Shaping a minibinder against a Rap1a immunity protein domain

The target is a Rap1a immunity protein domain-containing protein from Alphaproteobacteria.

Target sequence: MTRVCVTALLSMLLSVTSAPAQHMDKTMFLEIETGGNNEQRAVLAVYLRGVLNGLEASNMDLLRQGRARVFCSPPEPALTPEWLIEKLLIYLRRYSAIPNDLSIAVIANNALAEQFPCERQVRN

Starting binder sequence: MSERRYRRIKRLYRAIRRFGEEFIKESGDPDQKDLRLALRFLEKTFKEFEKNGGDERITRELLTLLAILAQALAGNDPRIAKELLKAFKEI

Computed backbone of the complex, before any changes:
């Protein structure tokens, strides 16, 4: 009788109007990568450093809990924003249907999980 | 734009600017040049916002840059996430 209205009302209640306007998405990443100026590239580098640090913190927390990590980083090279850009471009070329407004942080999580699986999952 | 909204945006700008500058002072990270340039870009954008207050495009650009940098800084230092959340909920 009112099931559809309840679902719509819950969605509206969860949509708080005071949230930040945007995040770094696929479109913004590709625009900066293909034609961004030095200022925009610096913002991208700062953002991706934060993503890498967040993922490392998540991996350490997962290890502490005895759970599988998101990805298993190689011992070399160092995990830099430039390194992550390369992995993102490989992933985005492979998967053309990724939504344009999907967060680049989510895309990075998925890219690293696919490209750097933990050895135990592959060998065993 | 309302004076309340303007003050909230300015408060958020100052908080992000302060957290970025403190991170630079505490870090030996080779990416210091990128954060310095990003903060200068933020300052330039904020000055355009002050000069052209009420322009929706300029305000949107500033809020987007603030959100991106806030997310980056929170990823580097969880202690600032609480202050940033408070500042953003009033905008």
């Amino acid at each position: 009788m009112t099931r559809v209205c309840v679902t719509a009302l819950l969605s509206m209640l969860l949509s708080v109007t005071s949230a930040p306007a945007q995040h770094m998405d696929k479109t913004m990443f590709l625009e900066i990568e293909t034609g961004g100026n030095n200022e925009q590239r610096a913002v991208l580098a700062v953002y991706l450093r934060g993503v890498l640090n967040g993922l490392e913190a998540s991996n350490m927390d997962l290890l502490r809990q005895g759970r599988a990590r998101v990805f298993c980083s190689p011992p070399e090279p160092a995990l830099t924003p430039e390194w992550l850009i390369e992995k993102l471009l490989i992933y985005l070329r492979r998967y053309s249907a990724i939504p344009n407004d999907l967060s680049i942080a989510v895309i990075a999580n998925n890219a690293l999980a696919e490209q750097f699986p933990c050895e135990r999952q592959v060998r065993n | 734009m309302s004076e309340r909204r303007y003050r909230r945006i300015k408060r958020l700008y100052r908080a992000i600017r302060r957290f970025g500058e403190e991170f630079i002072k505490e870090s030996g990270d080779p990416d210091q040049k990128d954060l310095r340039l990003a903060l200068r870009f933020l300052e330039k954008t904020f000055k355009e916002f002050e000069k052209n207050g009420g322009d929706e495009r300029i305000t949107r650009e500033l809020l987007t840059l603030l959100a991106i940098l806030a997310q980056a800084l929170a990823g580097n230092d969880p202690r600032i996430a609480k202050e940033l959340l408070k500042a953003f909920k009033e905008i």

Every structure and binding outcome here is a computed prediction, and none has been measured.

Is the Leu37Tyr variant worse at binding than the starting design, our initial reference?

Prediction: Yes, far worse. Leu37, on the binder's second helix, rests against the target's Asn38, Glu39 and Ala42, whereas tyrosine keeps only Ala42. The long, rigid ring probably fits poorly where a compact aliphatic side chain sits well.

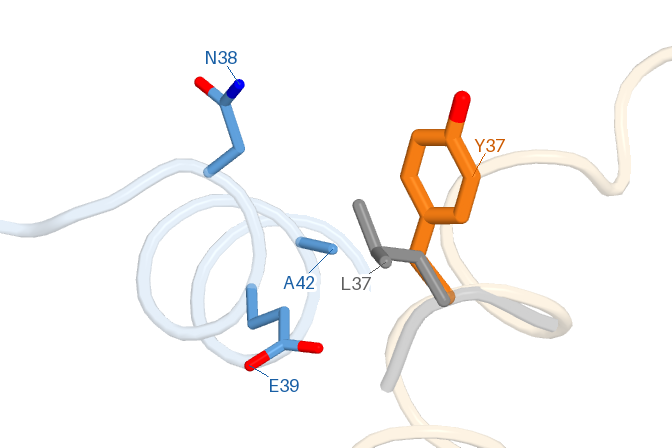
Leu37Tyr beside target Asn38, Glu39 and Ala42, with the old side chain gray, the new one orange and target residues blue. These views use one predicted model apiece and draw its polar contacts as dashes; a bond that most other predictions lack is treated as absent in the text.

Would Phe41Trp leave the binder holding the target any differently from the reference?

Prediction: Yes, much more weakly. Phe41, a turn further along, lies against target Glu39. Tryptophan also reaches Gln40 and Val43, but the binder shifts and its Ala72 loses target Tyr47. The larger ring seems to gain local contact at the expense of the overall fit.

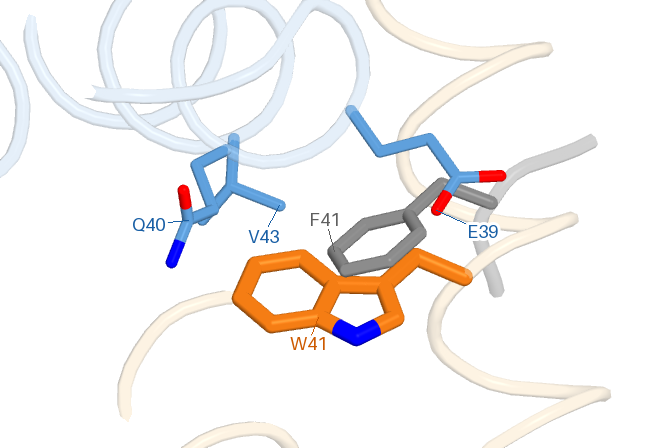
Phe41Trp with target Glu39, Gln40 and Val43.

What happens to binding if we go with Leu65Ile?

Prediction: It gets much weaker. Leu65, on the binder's third helix, meets target Val43, while isoleucine makes no lasting contact. The binder moves, and its Phe88 picks up target Leu13 and Thr17. The two side chains are equal in size, so branching next to the backbone is the likely problem.

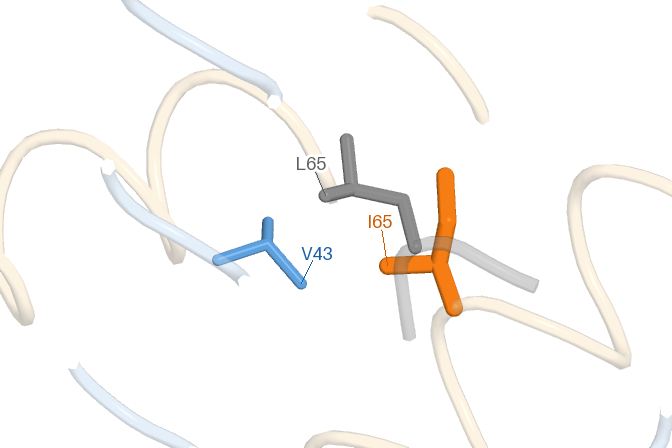
Leu65Ile with target Val43.

Does the Asp34Tyr variant bind worse than the reference?

Prediction: Yes, worse. Asp34, on the second helix, sits against target Ala42 and Ala45. Tyrosine keeps both and adds packing and a hydrogen bond with target Glu82. That looks like a gain, and the contacts do not explain the decline.

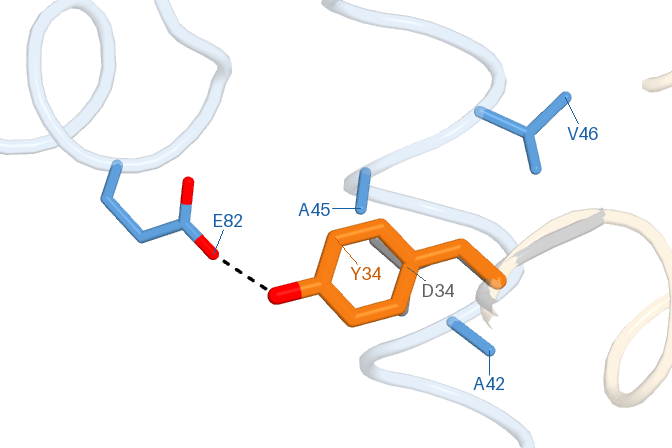
Asp34Tyr with target Ala42, Ala45, Val46 and Glu82, the old binder laid onto the new pose.

Would Ala72Gly change how the binder holds the target?

Prediction: Yes, it binds more strongly. Ala72, on the third helix, presses against target Val46 and Tyr47; glycine only grazes them and Gly50. The binder resettles, bringing its Leu69 onto target Val43 and Val46 and its Gln71 onto His23. Removing the methyl group probably lets the helices draw closer. This variant becomes the reference.

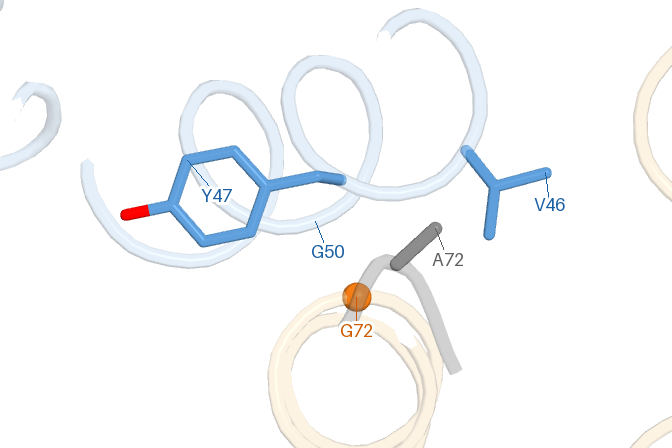
Ala72Gly with target Val46, Tyr47 and Gly50.

What happens if we now add Asn76Gly?

Prediction: Binding improves. Asn76, in the loop after the third helix, forms a hydrogen bond with target Asn53. Glycine gives that up and lightly brushes Gly50, Asn53, Gly54 and Ala57. Room to lie along this glycine-rich surface, or a freer backbone, may be worth more than the bond. The reference now carries Ala72Gly/Asn76Gly.

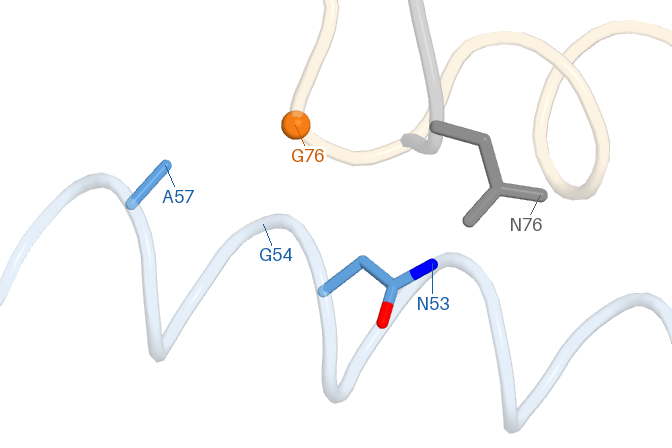
Asn76Gly with target Asn53, Gly54 and Ala57, the old binder laid onto the new pose.

Is the Gly72Pro variant a poorer binder than this reference?

Prediction: Yes, poorer. Proline turns glycine's faint touch into firm contact with target Val46 and Tyr47, but the binder's Leu69 loses Val43. The ring probably takes up room needed for a close approach, and proline can also strain a helix.

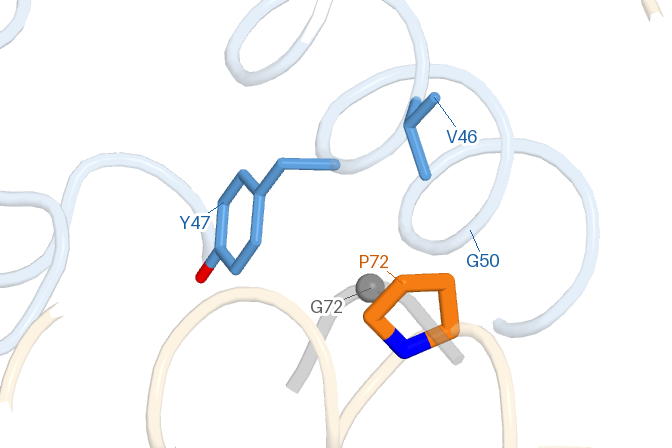
Gly72Pro with target Val46, Tyr47 and Gly50.

Would Leu37Ile make the binder hold on any differently?

Prediction: No, essentially no differently, and leucine stays. Isoleucine lets go of target Asn38 but keeps Glu39 and Ala42. Set beside the tyrosine variant, this suggests that Asn38 is dispensable, and that an aliphatic shape reaching Glu39 matters more.

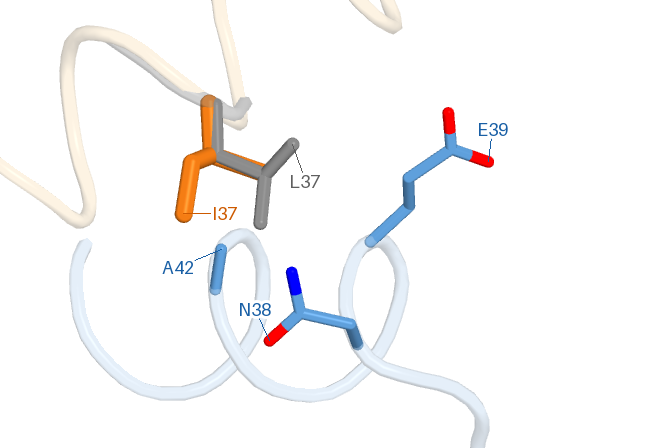
Leu37Ile with target Asn38, Glu39 and Ala42.

What does Gly72Val do to binding?

Prediction: It weakens it greatly. Valine meets target Val46 where glycine hardly did, but the binder's Leu69 loses Val43 and Val46, and its Leu37 loses Asn38. New contacts elsewhere do not compensate. As with alanine and proline, a side chain here appears to prop the helices apart.

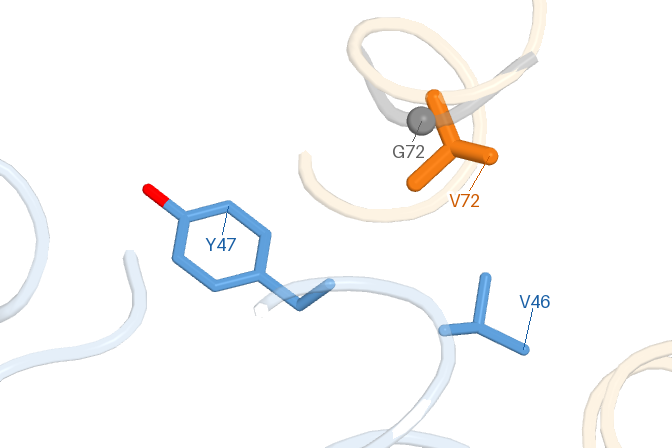
Gly72Val with target Val46 and Tyr47, the old binder laid onto the new pose.

Is the Arg60Asp variant worse at binding than the reference?

Prediction: No, they are comparable, and arginine stays. Arg60, on the third helix, has no persistent partner on the target, and aspartate only skims Pro20. Reversing the charge probably matters little at the fringe of the interface.

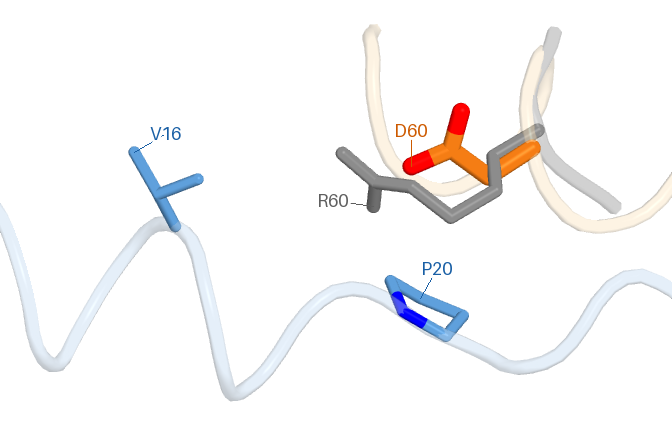
Arg60Asp with target Val16 and Pro20.

Would Leu42Ala alter the binder's grip?

Prediction: No, not appreciably, and leucine stays. Neither side chain at this position on the second helix keeps contact with the target, which likely explains the tolerance. That tells us little about leucine's value to the binder's own fold.

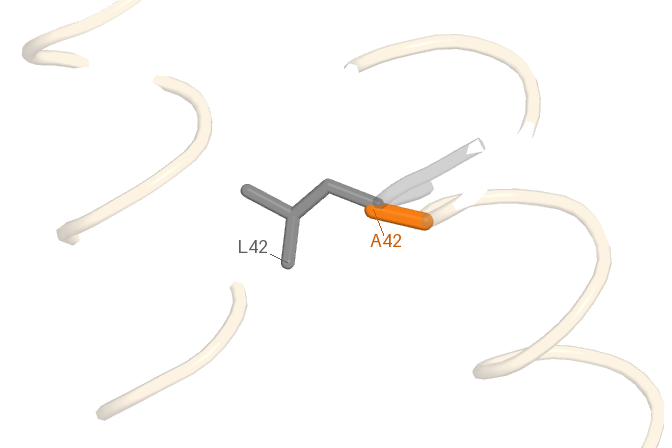
Leu42Ala, with no target residue near enough to draw.

What happens to binding with Ala67Asn?

Prediction: Nothing really; it is roughly unchanged. On the third helix, Ala67 touches target Gln22, while asparagine touches Ala21 instead. The binder's Thr64 gains a hydrogen bond to the Gln22 backbone, and its Ile68 reaches Val43. This target loop seems to accept either arrangement, and alanine stays.

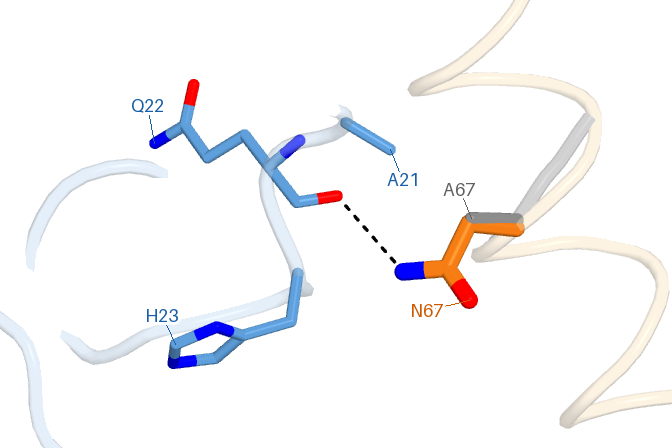
Ala67Asn with target Ala21, Gln22 and His23.

Does the Ala38Ile variant bind worse than the reference?

Prediction: Yes, far worse. Ala38, on the second helix, sits against target Val43. Isoleucine spreads onto Ala42 and Val46 too, but the binder is displaced: its Phe41 leaves Val43 and its Lys44 loses a salt bridge to Glu39. The space seems too tight for a bulky side chain.

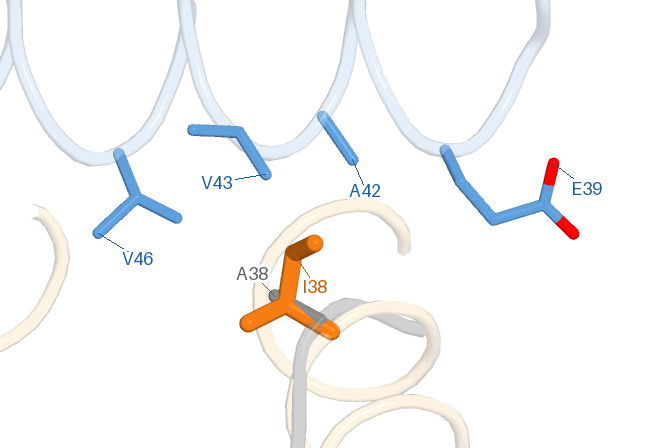
Ala38Ile with target Glu39, Ala42, Val43 and Val46, the old binder laid onto the new pose.

Would Gly76Ala leave the binder holding the target any differently?

Prediction: Yes, more weakly. Glycine skims the target from Gly50 to Ala57, whereas alanine grazes only Asn53. Even a methyl group may hold the loop away or restrict its shape.

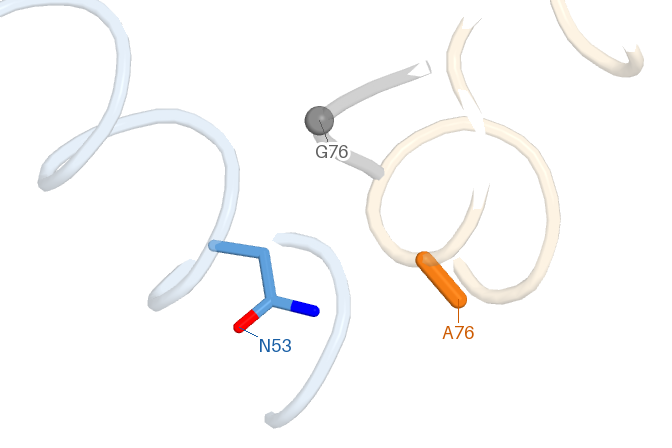
Gly76Ala with target Asn53, the old binder laid onto the new pose.

What happens to binding if we choose Gly76His?

Prediction: It gets weaker. Histidine leans on target Arg49 and forms a hydrogen bond with Asn53, and the binder's Asp31 gains a salt bridge to Arg49. As with asparagine, polar bonds apparently cannot make up for the close fit or flexibility of glycine.

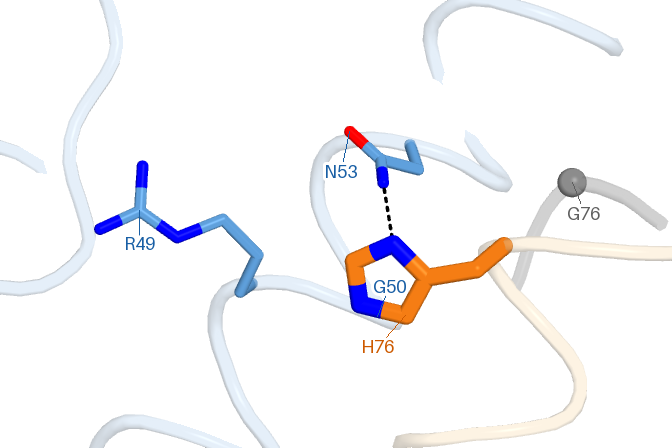
Gly76His with target Arg49, Gly50 and Asn53, the old binder laid onto the new pose.

Is the Ile68Phe variant a poorer binder than the reference?

Prediction: No, they are comparable. Ile68, on the third helix, nestles against target Met24, Met28 and Tyr47. Phenylalanine keeps these and extends to Ala21, His23 and Val43. This hydrophobic patch appears to have room for a ring without rewarding it, so isoleucine stays.

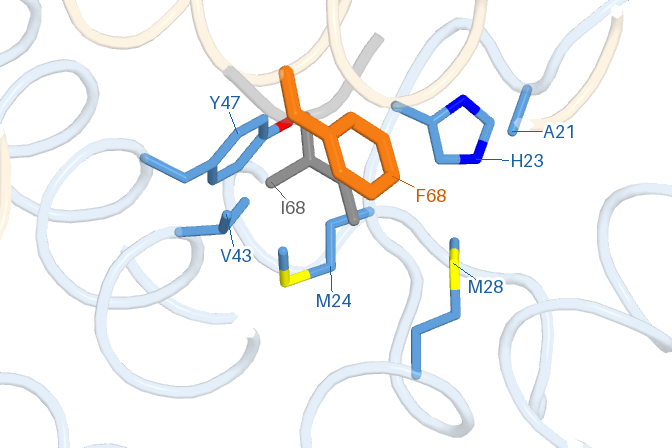
Ile68Phe with target Ala21, His23, Met24, Met28, Val43 and Tyr47.

Would Leu35Val change how well the binder holds on?

Prediction: No, hardly at all, and leucine stays. Both side chains reach target Val46 from the second helix. Nearby binder residues gain contact with target Glu39 and Gln40 while losing some with Asn38 and Ala42. A shorter hydrophobic group seems sufficient here.

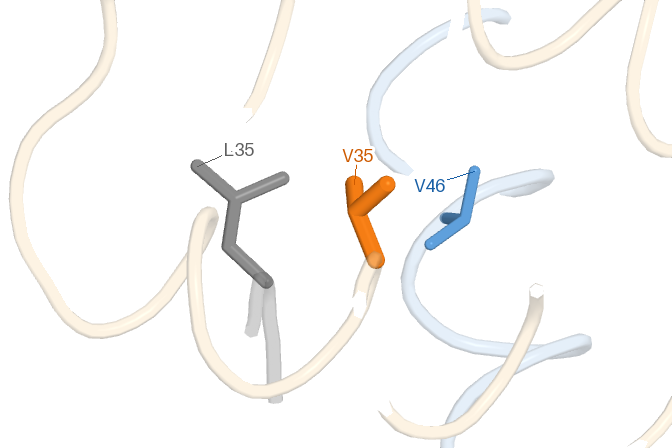
Leu35Val with target Val46.

What happens to binding if we go with Lys44Leu?

Prediction: It gets weaker. Lys44, on the second helix, forms a salt bridge with target Glu39. Leucine, shorter and uncharged, finds no stable partner, so the lost charge pairing is the likely cause.

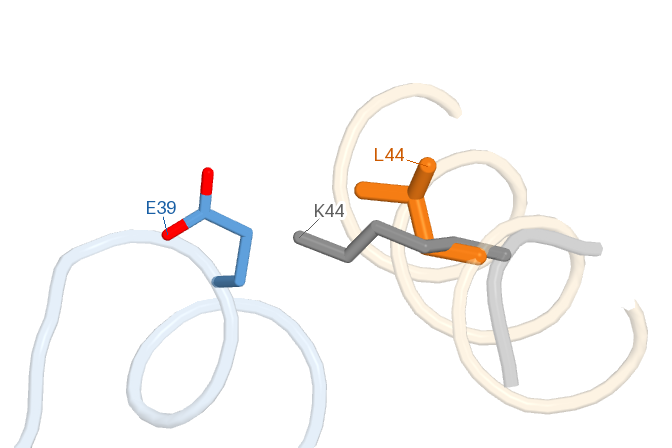
Lys44Leu with target Glu39.

The best design overall is Ala72Gly/Asn76Gly, predicted to bind better than the start, with a confidently modelled interface.

Final binder sequence: MSERRYRRIKRLYRAIRRFGEEFIKESGDPDQKDLRLALRFLEKTFKEFEKNGGDERITRELLTLLAILAQGLAGGDPRIAKELLKAFKEI

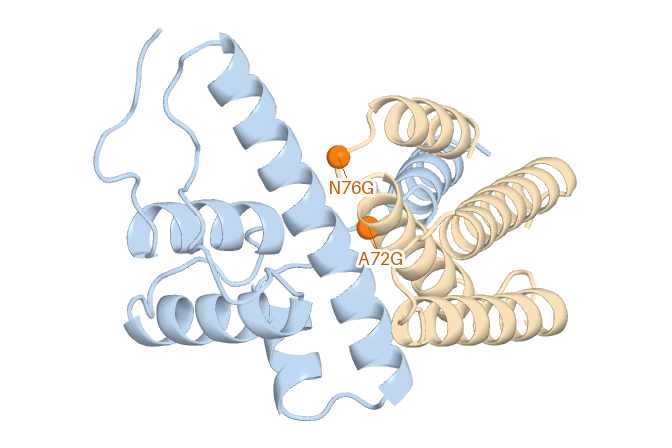
The final complex, with the target pale blue, the binder pale orange and the changed positions as orange spheres.

What, then, does this target want from a binder? The predictions favor two helices fitted closely against its Ala42, Val43, Val46 and Tyr47. The binder's Leu35, Ala38, Phe41, Leu65 and Leu69 cover target Val43 and Val46, while Ile68 meets Met24, Met28 and Tyr47. Around them, Leu37 and Asp34 flank target Ala42, Lys44 pairs with Glu39, and Gln71 rests on Tyr47 and forms a hydrogen bond with the Gln22 backbone.

On the binder, the predictions favor glycine at 72 and 76, a small side chain at 38, leucine at 65, phenylalanine at 41 and a positive charge at 44. They allow leucine or isoleucine at 37, leucine or valine at 35, and isoleucine or phenylalanine at 68, and are indifferent to the replacements tried at 42, 60 and 67. They disfavor tyrosine at 34 or 37, tryptophan at 41, isoleucine at 38 or 65, leucine at 44, and every side chain tried at 72 or 76. In these models, extra contact at one residue often costs contact elsewhere, and both gains come from taking a side chain away.